The target is a DUF2750 domain-containing protein from Xanthomonadales.

Target sequence: MTYALDRAQFERISSLSANARFEEFVSRTTLHQQLWGLRSANGWAVVDAEGDDCFPVWPHPDFAAAWAVGDLADCTPQAIALEAWLTRWTPGMEKDGTLVLVFPTNDDDDEGMVMSASELEDALLGAMGGR

Starting nanobody, numbered sequentially along its chain: EVQLVESGGGLVQPGGSLRLSCAASGFYEFFYRDSWVRQAPGKGLEWVSYIEDPLDYINYADSVKGRFTISRDNSKNTLYLQMNSLRAEDTASYYCARQGIFDGGSPVWGQGTLVTVSS

Predicted structure:
């Protein structure tokens, strides 16, 4: 279920550091049971980050849409249920070696945290169990 | 090594049906987009349909919506295209293609199977 996000919240959250955006991502994704990627007619978007192919994810479609510029302008936000992420996406991304770029923004010097799908899984499961 | 093999093409009258199959072998990635693409005689390639892991997203070209159904049997590693209400303009070589689900990948193509819709 997609939560309401007004312009002031959007601007404040987008201005957080990469680590604080990671915490926001984990919190919102576990609360609302969904996350968002970018998708075009040609498939799901991946980007090069830190020399690796990374799958970018966001807690809300407005953040994803704001990032879909330039080479990604043909992409639109697409929801992924958290259950599908944990049971279907995570195992496949681990096997394929695709990393996750958590909550990137258009700030060139603080794009986002990069981690393996299993590292993100640990954070998500920890937040679910600790709540 | 990696291979896609189409079958099921042939001659059929307008209004008839055919079921195409595409057997995949030698692939070791976890997620795929599988597609049907056709080429009418003397024409360019026309995308027909795809089905995509992991959520089984399905899409069709407008020209075939409601008449064609894509499906996949992962236990047999086989992609299908059920073609109903065939028309003369459906005459083409039909190719299956497999690629990764992430943008920028290059597909592997089968050899094609000919479908002729004629009285």
């Amino acid at each position: 279920m997609t939560y309401a996000l007004d312009r002031a919240q959007f601007e404040r959250i987008s201005s957080l550091s990469a680590n604080a955006r990671f915490e926001e991502f984990v919190s919102r994704t576990t609360l609302h049971q969904q996350l968002w990627g970018l998708r075009s007619a040609n498939g799901w978007a991946v980007v090069d980050a830190e020399g690796d192919d990374c799958f970018p994810v966001w807690p809300h479609p407005d953040f994803a849409a704001a990032w879909a510029v330039g080479d990604l302008a043909d992409c639109t936000p697409q929801a992924i249920a958290l259950e599908a992420w944990l049971t279907r996406w995570t195992p496949g991304m681990e096997k394929d070696g695709t990393l996750v770029l958590v909550f990137p923004t258009n700030d060139d010097d603080d794009e986002g945290m990069v981690m393996s799908a299993s590292e993100l899984e640990d954070a998500l499961l920890g937040a679910m169990g600790g709540r | 090594e990696v291979q896609l093999v189409e079958s099921g093409g042939g001659l059929v009258q307008p209004g008839g049906s055919l079921r195409l199959s595409c057997a995949a072998s030698g692939f070791y990635e976890f997620f795929y987009r599988d597609s049907w693409v056709r080429q009418a005689p003397g024409k360019g390639l026309e995308w027909v349909s795809y089905i995509e892991d992991p959520l089984d997203y399905i899409n069709y070209a407008d020209s075939v919506k409601g008449r064609f159904t894509i499906s996949r049997d992962n236990s047999k590693n086989t992609l299908y295209l059920q073609m109903n209400s065939l028309r003369a303009e459906d005459t083409a070589s039909y190719y299956c293609a497999r690629q990764g689900i992430f943008d920028g990948g290059s597909p592997v193509w089968g050899q094609g199977t000919l479908v002729t819709v004629s009285s």

All structures and binding effects described here are computed, not measured.

What do F31L and D103I do to the starting nanobody? Phe31 rests on the target's Trp89 and Gly92, while Asp103 pairs backbones with target Trp44.

Result: Predicted affinity is higher, making this design the incumbent. Leu31 adds target Met93, and Ile103 keeps the pairing while lying against target Asn42, Gly43 and Trp44. Extra nonpolar contact may help, though neither swap is tested alone.

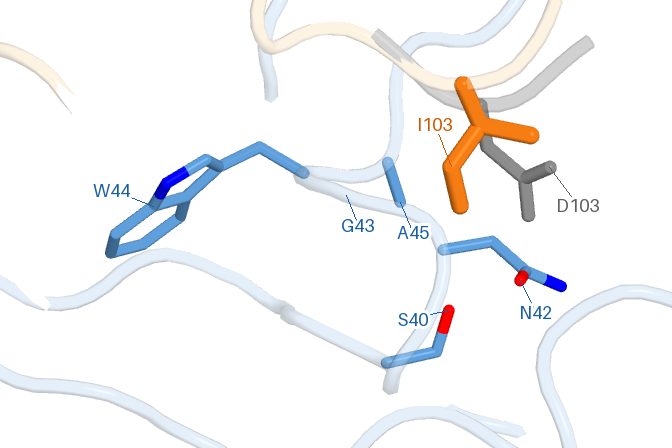
D103I beside target Asn42, Gly43 and Trp44, with the old side chain gray, the new one orange and target residues blue. Throughout, dashed lines are the polar contacts of just the one model drawn; the discussion ignores those that don't recur across predictions.

How does the incumbent take E29Q, F30S, I101M and F102W? Glu29 forms a salt bridge with target Lys95, and Phe30 covers target Arg88, Pro91 and Gly92. In CDR3, Ile101 meets target Trp44 and Trp89, while Phe102 fills a largely nonpolar patch of target Trp44, Val46, Phe55, Trp89 and Thr98.

Result: Predicted affinity is about the same, so the incumbent stays. Met101 and Trp102 keep their predecessors' partners. The salt bridge goes, but Ser30 hydrogen-bonds to target Asp96, perhaps compensating.

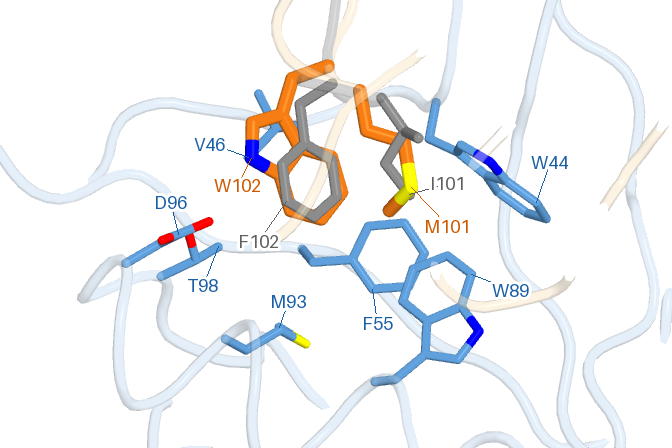
F102W and I101M near target Trp44, Val46, Phe55 and Trp89.

What happens with E29N and D53N? Glu29 and Asp53 form salt bridges with the target's Lys95 and Arg88, respectively.

Result: The pair gives higher predicted affinity and becomes the incumbent. Both bridges vanish, but the backbones of binder Phe30 and Leu31 now hydrogen-bond to target Asp96. Exposed salt bridges often contribute little, and CDR1 may sit better without them.

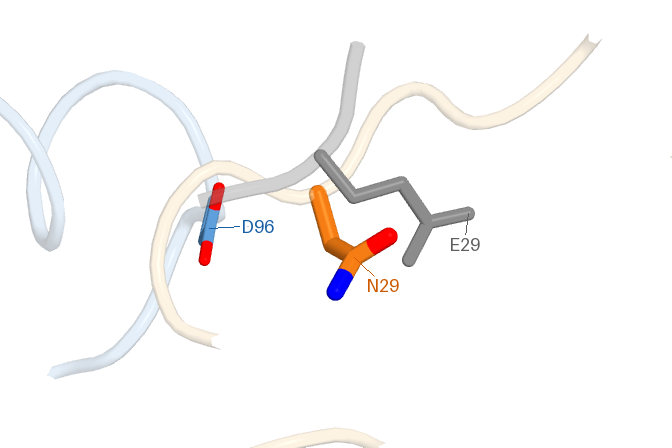
E29N near target Asp96, with the old binder laid onto the new pose.

Where do R33D and F102Q lead? Arg33 hydrogen-bonds to the backbone of target Ala41, close to the like-charged target Arg39. Phe102 occupies the patch around target Val46 and Phe55.

Result: Predicted affinity is far lower, and the incumbent stands. No reliable binding arrangement emerges. Glutamine probably suits the greasy patch poorly, and aspartate cannot replace arginine as a hydrogen-bond donor, so either could be responsible.

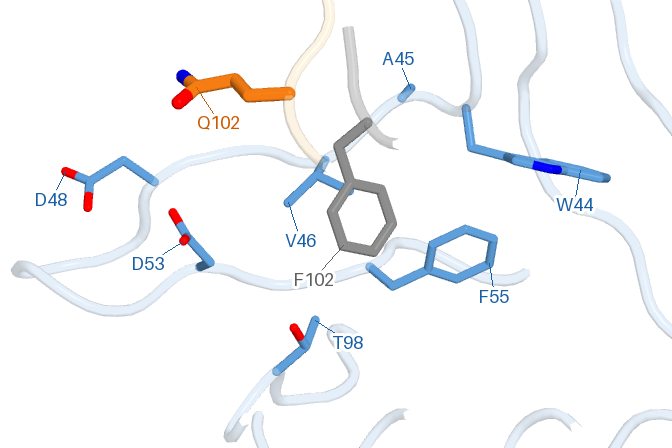
F102Q near target Trp44, Val46, Phe55 and Thr98.

What about P54I and Y57V in CDR2? Pro54 leans on target Arg88 and Trp89, its backbone hydrogen-bonding to Arg88. Tyr57 lies against target Arg39.

Result: With predicted affinity essentially unchanged, the incumbent remains. Ile54 reproduces the proline's contacts, while Val57 has no lasting partner. Neither ring appears essential.

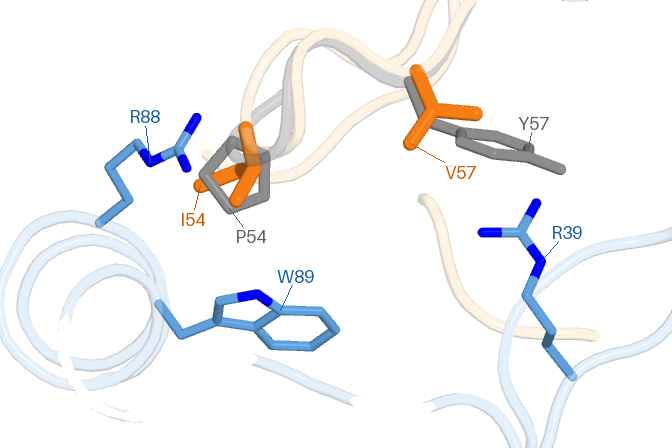
P54I and Y57V with target Arg39, Arg88 and Trp89.

How do L31F, Y57D, F102Y and I103Q fare together? Leu31 touches target Gly92, Met93 and Asp96, and Tyr57 meets target Arg39. Phe102 and Ile103 both contact target Trp44 and its neighbours.

Result: The design has far lower predicted affinity and is set aside. Asp57 gains a salt bridge with target Arg39, and Gln103 hydrogen-bonds to target Ser40 and Gly43. However, Tyr102 loses target Trp44, binder Glu52 loses its hydrogen bond to that residue, and binder Pro54 stops nestling against target Arg88 and Trp89. The new polar contacts apparently cannot repay those losses.

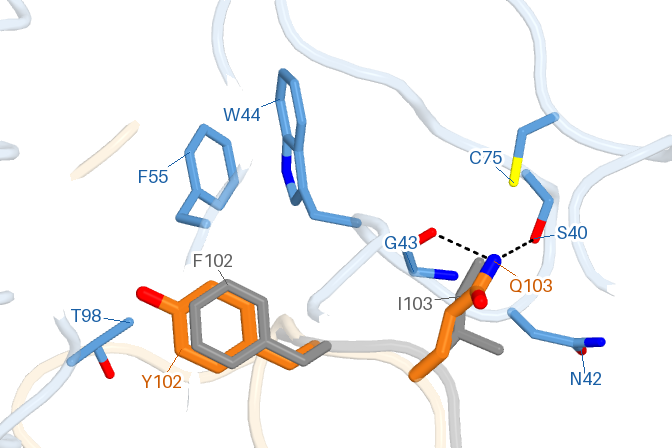
I103Q and F102Y near target Ser40, Gly43, Trp44 and Phe55.

What does P54D do alone? Pro54 sits against the target's helix at Arg88 and Trp89.

Result: Predicted affinity is lower, so proline stays. Asp54 hydrogen-bonds to target Trp44 and, through its backbone, to Trp89, but loses Arg88. Stripping water from a charge at this position may cost more than the new bonds return.

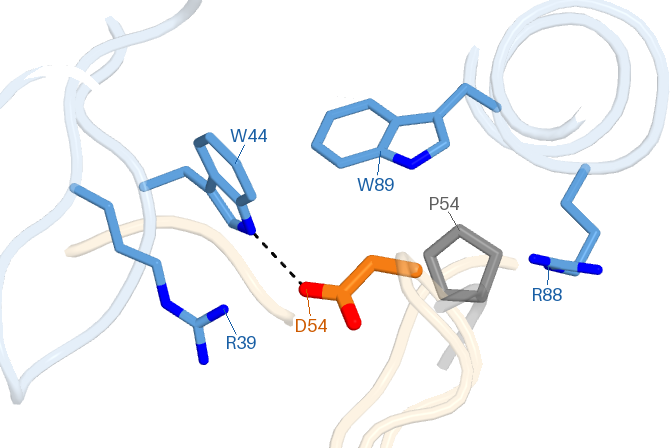
P54D among target Trp44, Arg88 and Trp89.

What follows from F30Y, E52S, Y57L and F102M? Phe30 contacts target Gly92, Lys95 and Asp96. Glu52 forms a salt bridge with target Arg39 and a hydrogen bond with target Trp44. Tyr57 also meets Arg39, and Phe102 fills the nonpolar patch.

Result: Predicted affinity is far lower, with no dependable model of the complex, and the incumbent holds. Losing the charge at 52 or the ring at 102 could explain it, but the swaps cannot be separated.

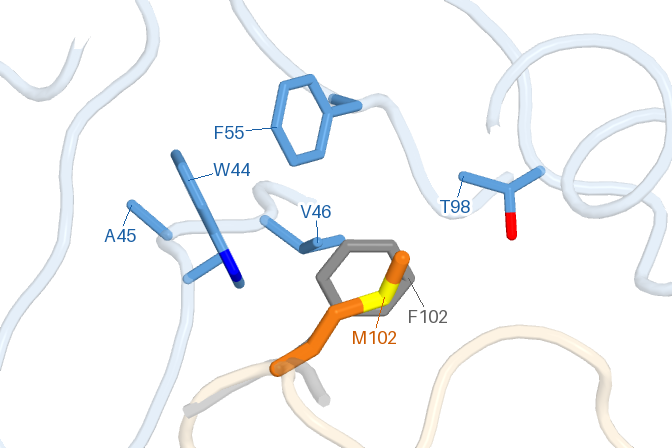
F102M beside target Trp44, Val46, Phe55 and Thr98.

What is the effect of L55D? The binder's Leu55 rests against target Trp44 and Trp89.

Result: This single swap yields higher predicted affinity and a new incumbent. Asp55 stays against Trp89 and hydrogen-bonds to Trp44, whose ring NH is a natural partner for a carboxylate. Asp54 reached Trp44 too, so the bond alone does not explain the gain. Position 55 may simply accommodate a charge more easily.

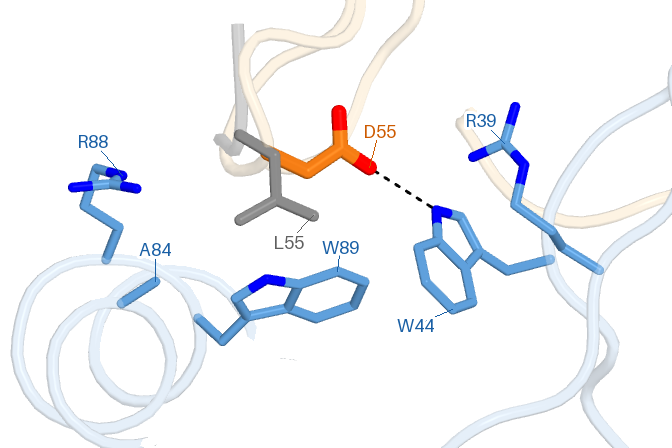
L55D with target Trp44, Arg88 and Trp89.

How does CDR1 respond to F30L and L31R? Phe30 touches target Lys95, Leu31 touches target Gly92 and Met93, and both backbones hydrogen-bond to target Asp96.

Result: The incumbent is kept, as predicted affinity is far lower and the binder's placement becomes uncertain. Position 30 has already accepted serine in combination, so suspicion falls on Arg31, a long, charged side chain facing a nonpolar stretch of helix.

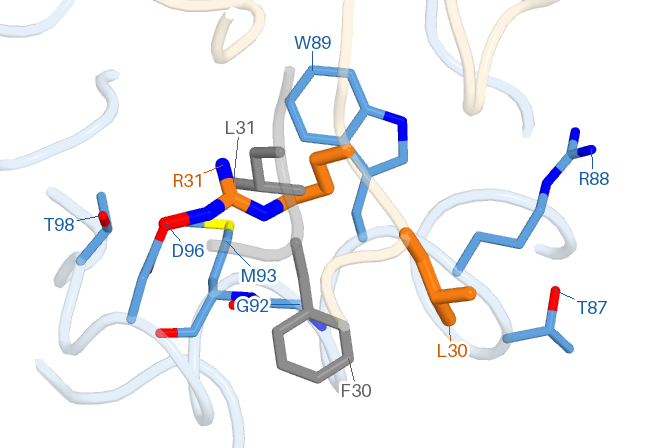
L31R and F30L near target Trp89, Gly92, Met93 and Asp96.

What comes of Y28E, F30G, P54V and Y57R? Tyr28 only grazes target Asp96, while Phe30 contacts target Lys95 and Asp96. Pro54 meets target Arg88 and Trp89, and Tyr57 meets target Arg39.

Result: Predicted affinity is higher, and all these swaps enter the incumbent. Glu28 stays peripheral, Gly30 keeps the backbone bond to Asp96, and Val54 retains Trp89. Arg57 reaches target Gln78 despite the nearby positive Arg39. Binder Asp56 gains a salt bridge with Arg88, and Leu31 regains Trp89. The loops may settle more comfortably, but no single swap can take the credit.

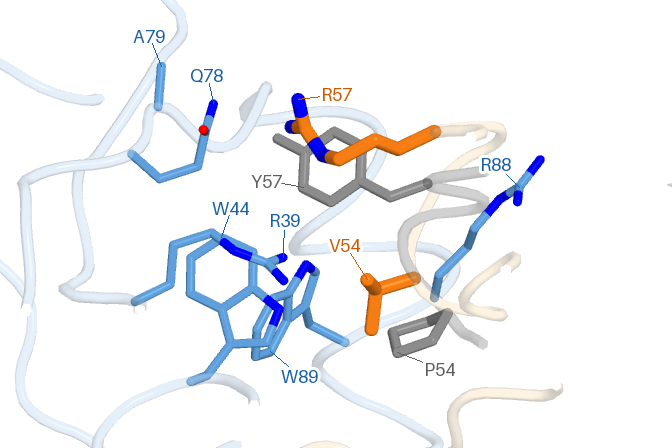
Y57R and P54V near target Arg39, Gln78, Arg88 and Trp89.

What changes with G30N and I101L? Gly30 offers only a backbone hydrogen bond to target Asp96. Ile101 lies on target Trp44 and pairs with its backbone.

Result: The pair has lower predicted affinity and is dropped. Asn30 adds contacts with target Gly92, Lys95 and Asp96, and Leu101 reaches target Trp89, while binder Leu31 trades Trp89 for Met93. These contacts do not readily explain the decline.

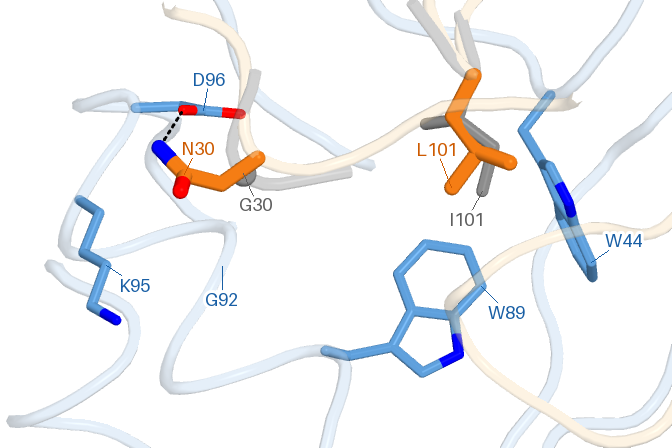
G30N and I101L with target Trp44, Trp89, Lys95 and Asp96.

How do N29I, L31Y, E52L and R57I compare with the incumbent? Asn29 brushes target Lys95 and Asp96, and Leu31 rests on target Trp89 and Gly92. Glu52 links target Arg39 and Trp44, while Arg57 touches target Gln78.

Result: Far lower predicted affinity leaves the incumbent in place, and no trustworthy complex emerges. Leucine can make neither of Glu52's polar bonds, a plausible cause, though Tyr31 might also crowd the helix.

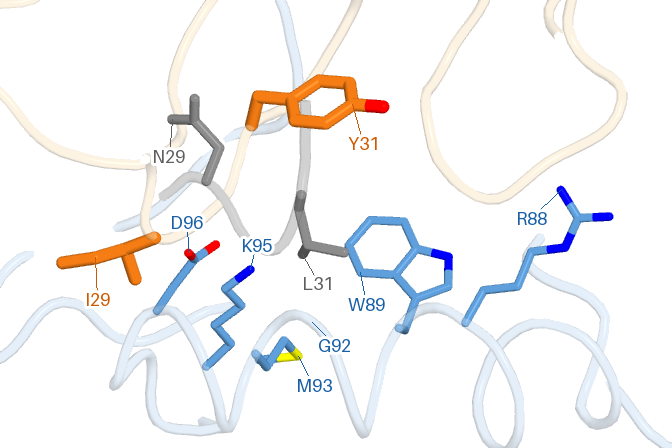
L31Y and N29I near target Trp89, Gly92 and Asp96, with the variant laid onto the earlier design's pose.

What do R57L and I103L bring? Arg57 lies against target Gln78, near Arg39, and Ile103 follows the target's loop from Asn42 to Trp44.

Result: Predicted affinity is lower, so neither is kept. Leu57 loses Gln78 and only skims Arg39, while Leu103 keeps the backbone pairing and adds target Ala45. Arginine's reach may matter, or isoleucine's branching may better support an extended backbone.

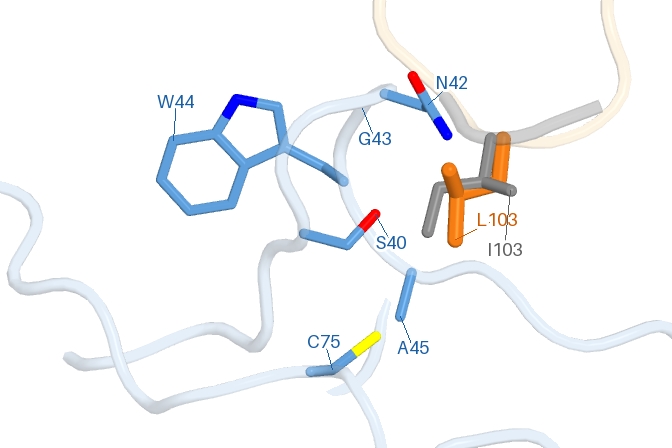
I103L along target Asn42, Gly43, Trp44 and Ala45.

Where do L31V, R33V, E52L and F102W take the design? Leu31 meets the target's helix at Trp89, Arg33 bonds to target Ala41, Glu52 holds target Arg39 and Trp44, and Phe102 fills the nonpolar patch.

Result: The incumbent survives, since predicted affinity is far lower and the docking is unresolved. Trp102 was tolerated earlier, making the lost polar groups at 33 and 52 likelier causes.

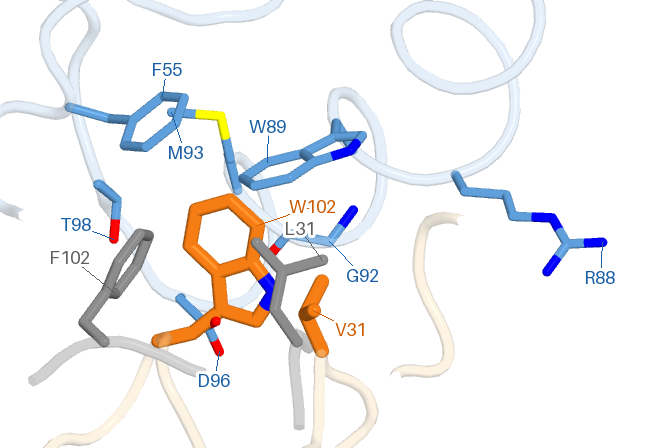
F102W and L31V near target Phe55, Trp89 and Met93, with the variant laid onto the earlier design's pose.

What about L31F, E52Q, V54I and F102K? Leu31 and Val54 both touch target Trp89, Glu52 pairs with target Arg39, and Phe102 sits against target Val46 and Phe55.

Result: Predicted affinity is far lower, without a credible binding mode, and the swaps are discarded. Phe31 and Ile54 have each appeared in well-defined complexes. Neutralizing position 52 and putting a charge into the nonpolar patch look more damaging.

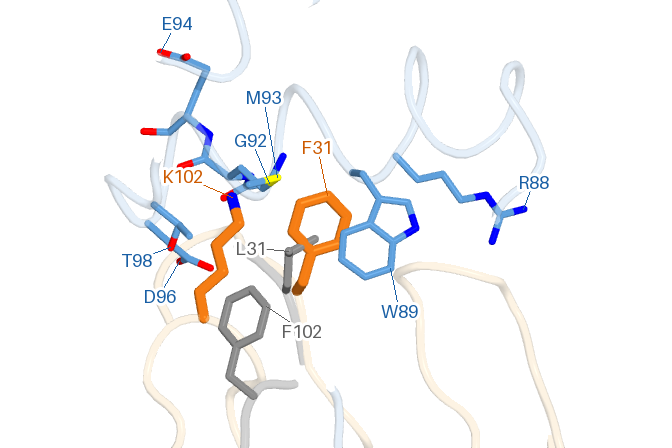
F102K and L31F near target Trp89, Met93 and Thr98, with the variant laid onto the earlier design's pose.

What happens with Y50H, V54T, Q99E and I101L? Tyr50 hydrogen-bonds to target Arg39, Val54 touches target Trp89, Gln99 has no stable partner, and Ile101 lies along target Trp44.

Result: Predicted affinity is lower, and the incumbent stays. The shorter His50 loses the hydrogen bond, a possible cause, while Thr54 and Leu101 keep their predecessors' contacts and Glu99 remains unpartnered. Both designs carrying Leu101 fare worse, though it is never tested alone.

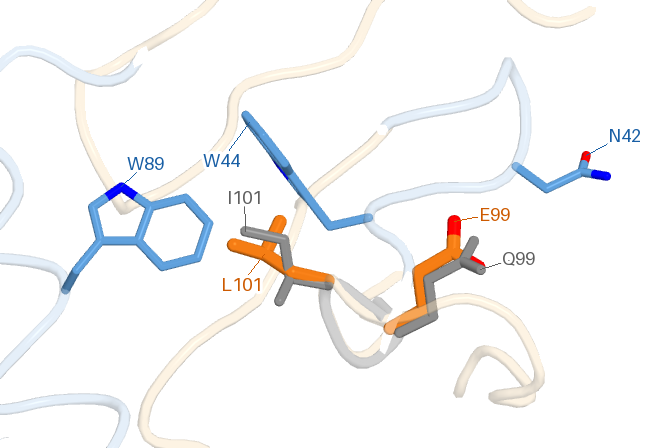
I101L and Q99E near target Asn42, Trp44 and Trp89.

The best design overall carries Y28E, E29N, F30G, F31L, D53N, P54V, L55D, Y57R and D103I. Its predicted affinity is far higher than the starting nanobody's, and its interface is modelled with confidence.

Final sequence: EVQLVESGGGLVQPGGSLRLSCAASGFENGLYRDSWVRQAPGKGLEWVSYIENVDDRINYADSVKGRFTISRDNSKNTLYLQMNSLRAEDTASYYCARQGIFIGGSPVWGQGTLVTVSS

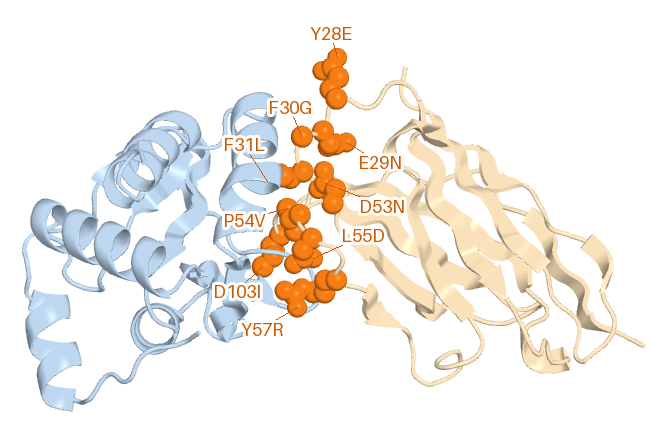
The whole final complex, with the target pale blue, the binder pale orange and side chains that differ from the start as orange spheres.

What does this target want from a binder? The predictions favor a CDR3 that pairs backbones with target Trp44, using isoleucines at 101 and 103 and a nonpolar aromatic at 102 against target Val46, Phe55 and Thr98. They favor keeping binder Glu52 and Tyr50 bonded to target Arg39, and binder Arg33 bonded to target Ala41. Every design replacing Glu52 or Arg33 has far lower predicted affinity, though always with other swaps present.

Against target Trp89, the predictions favor modest nonpolar side chains, such as leucine at 31 and valine at 54. Binder positions 30 and 31 meet target Asp96 through their backbones, so 30 needs no bulk. Aspartate suits 55, which in the final model bonds to target Arg88 through its backbone, beside the salt bridge from binder Asp56. Arginine at 57 reaches target Gln78.

The predictions argue against a charge at 31, 54 or 102, against polar side chains in the Val46 and Phe55 patch, and against adding polar contacts at the expense of the fit around the target's Trp44 and Trp89.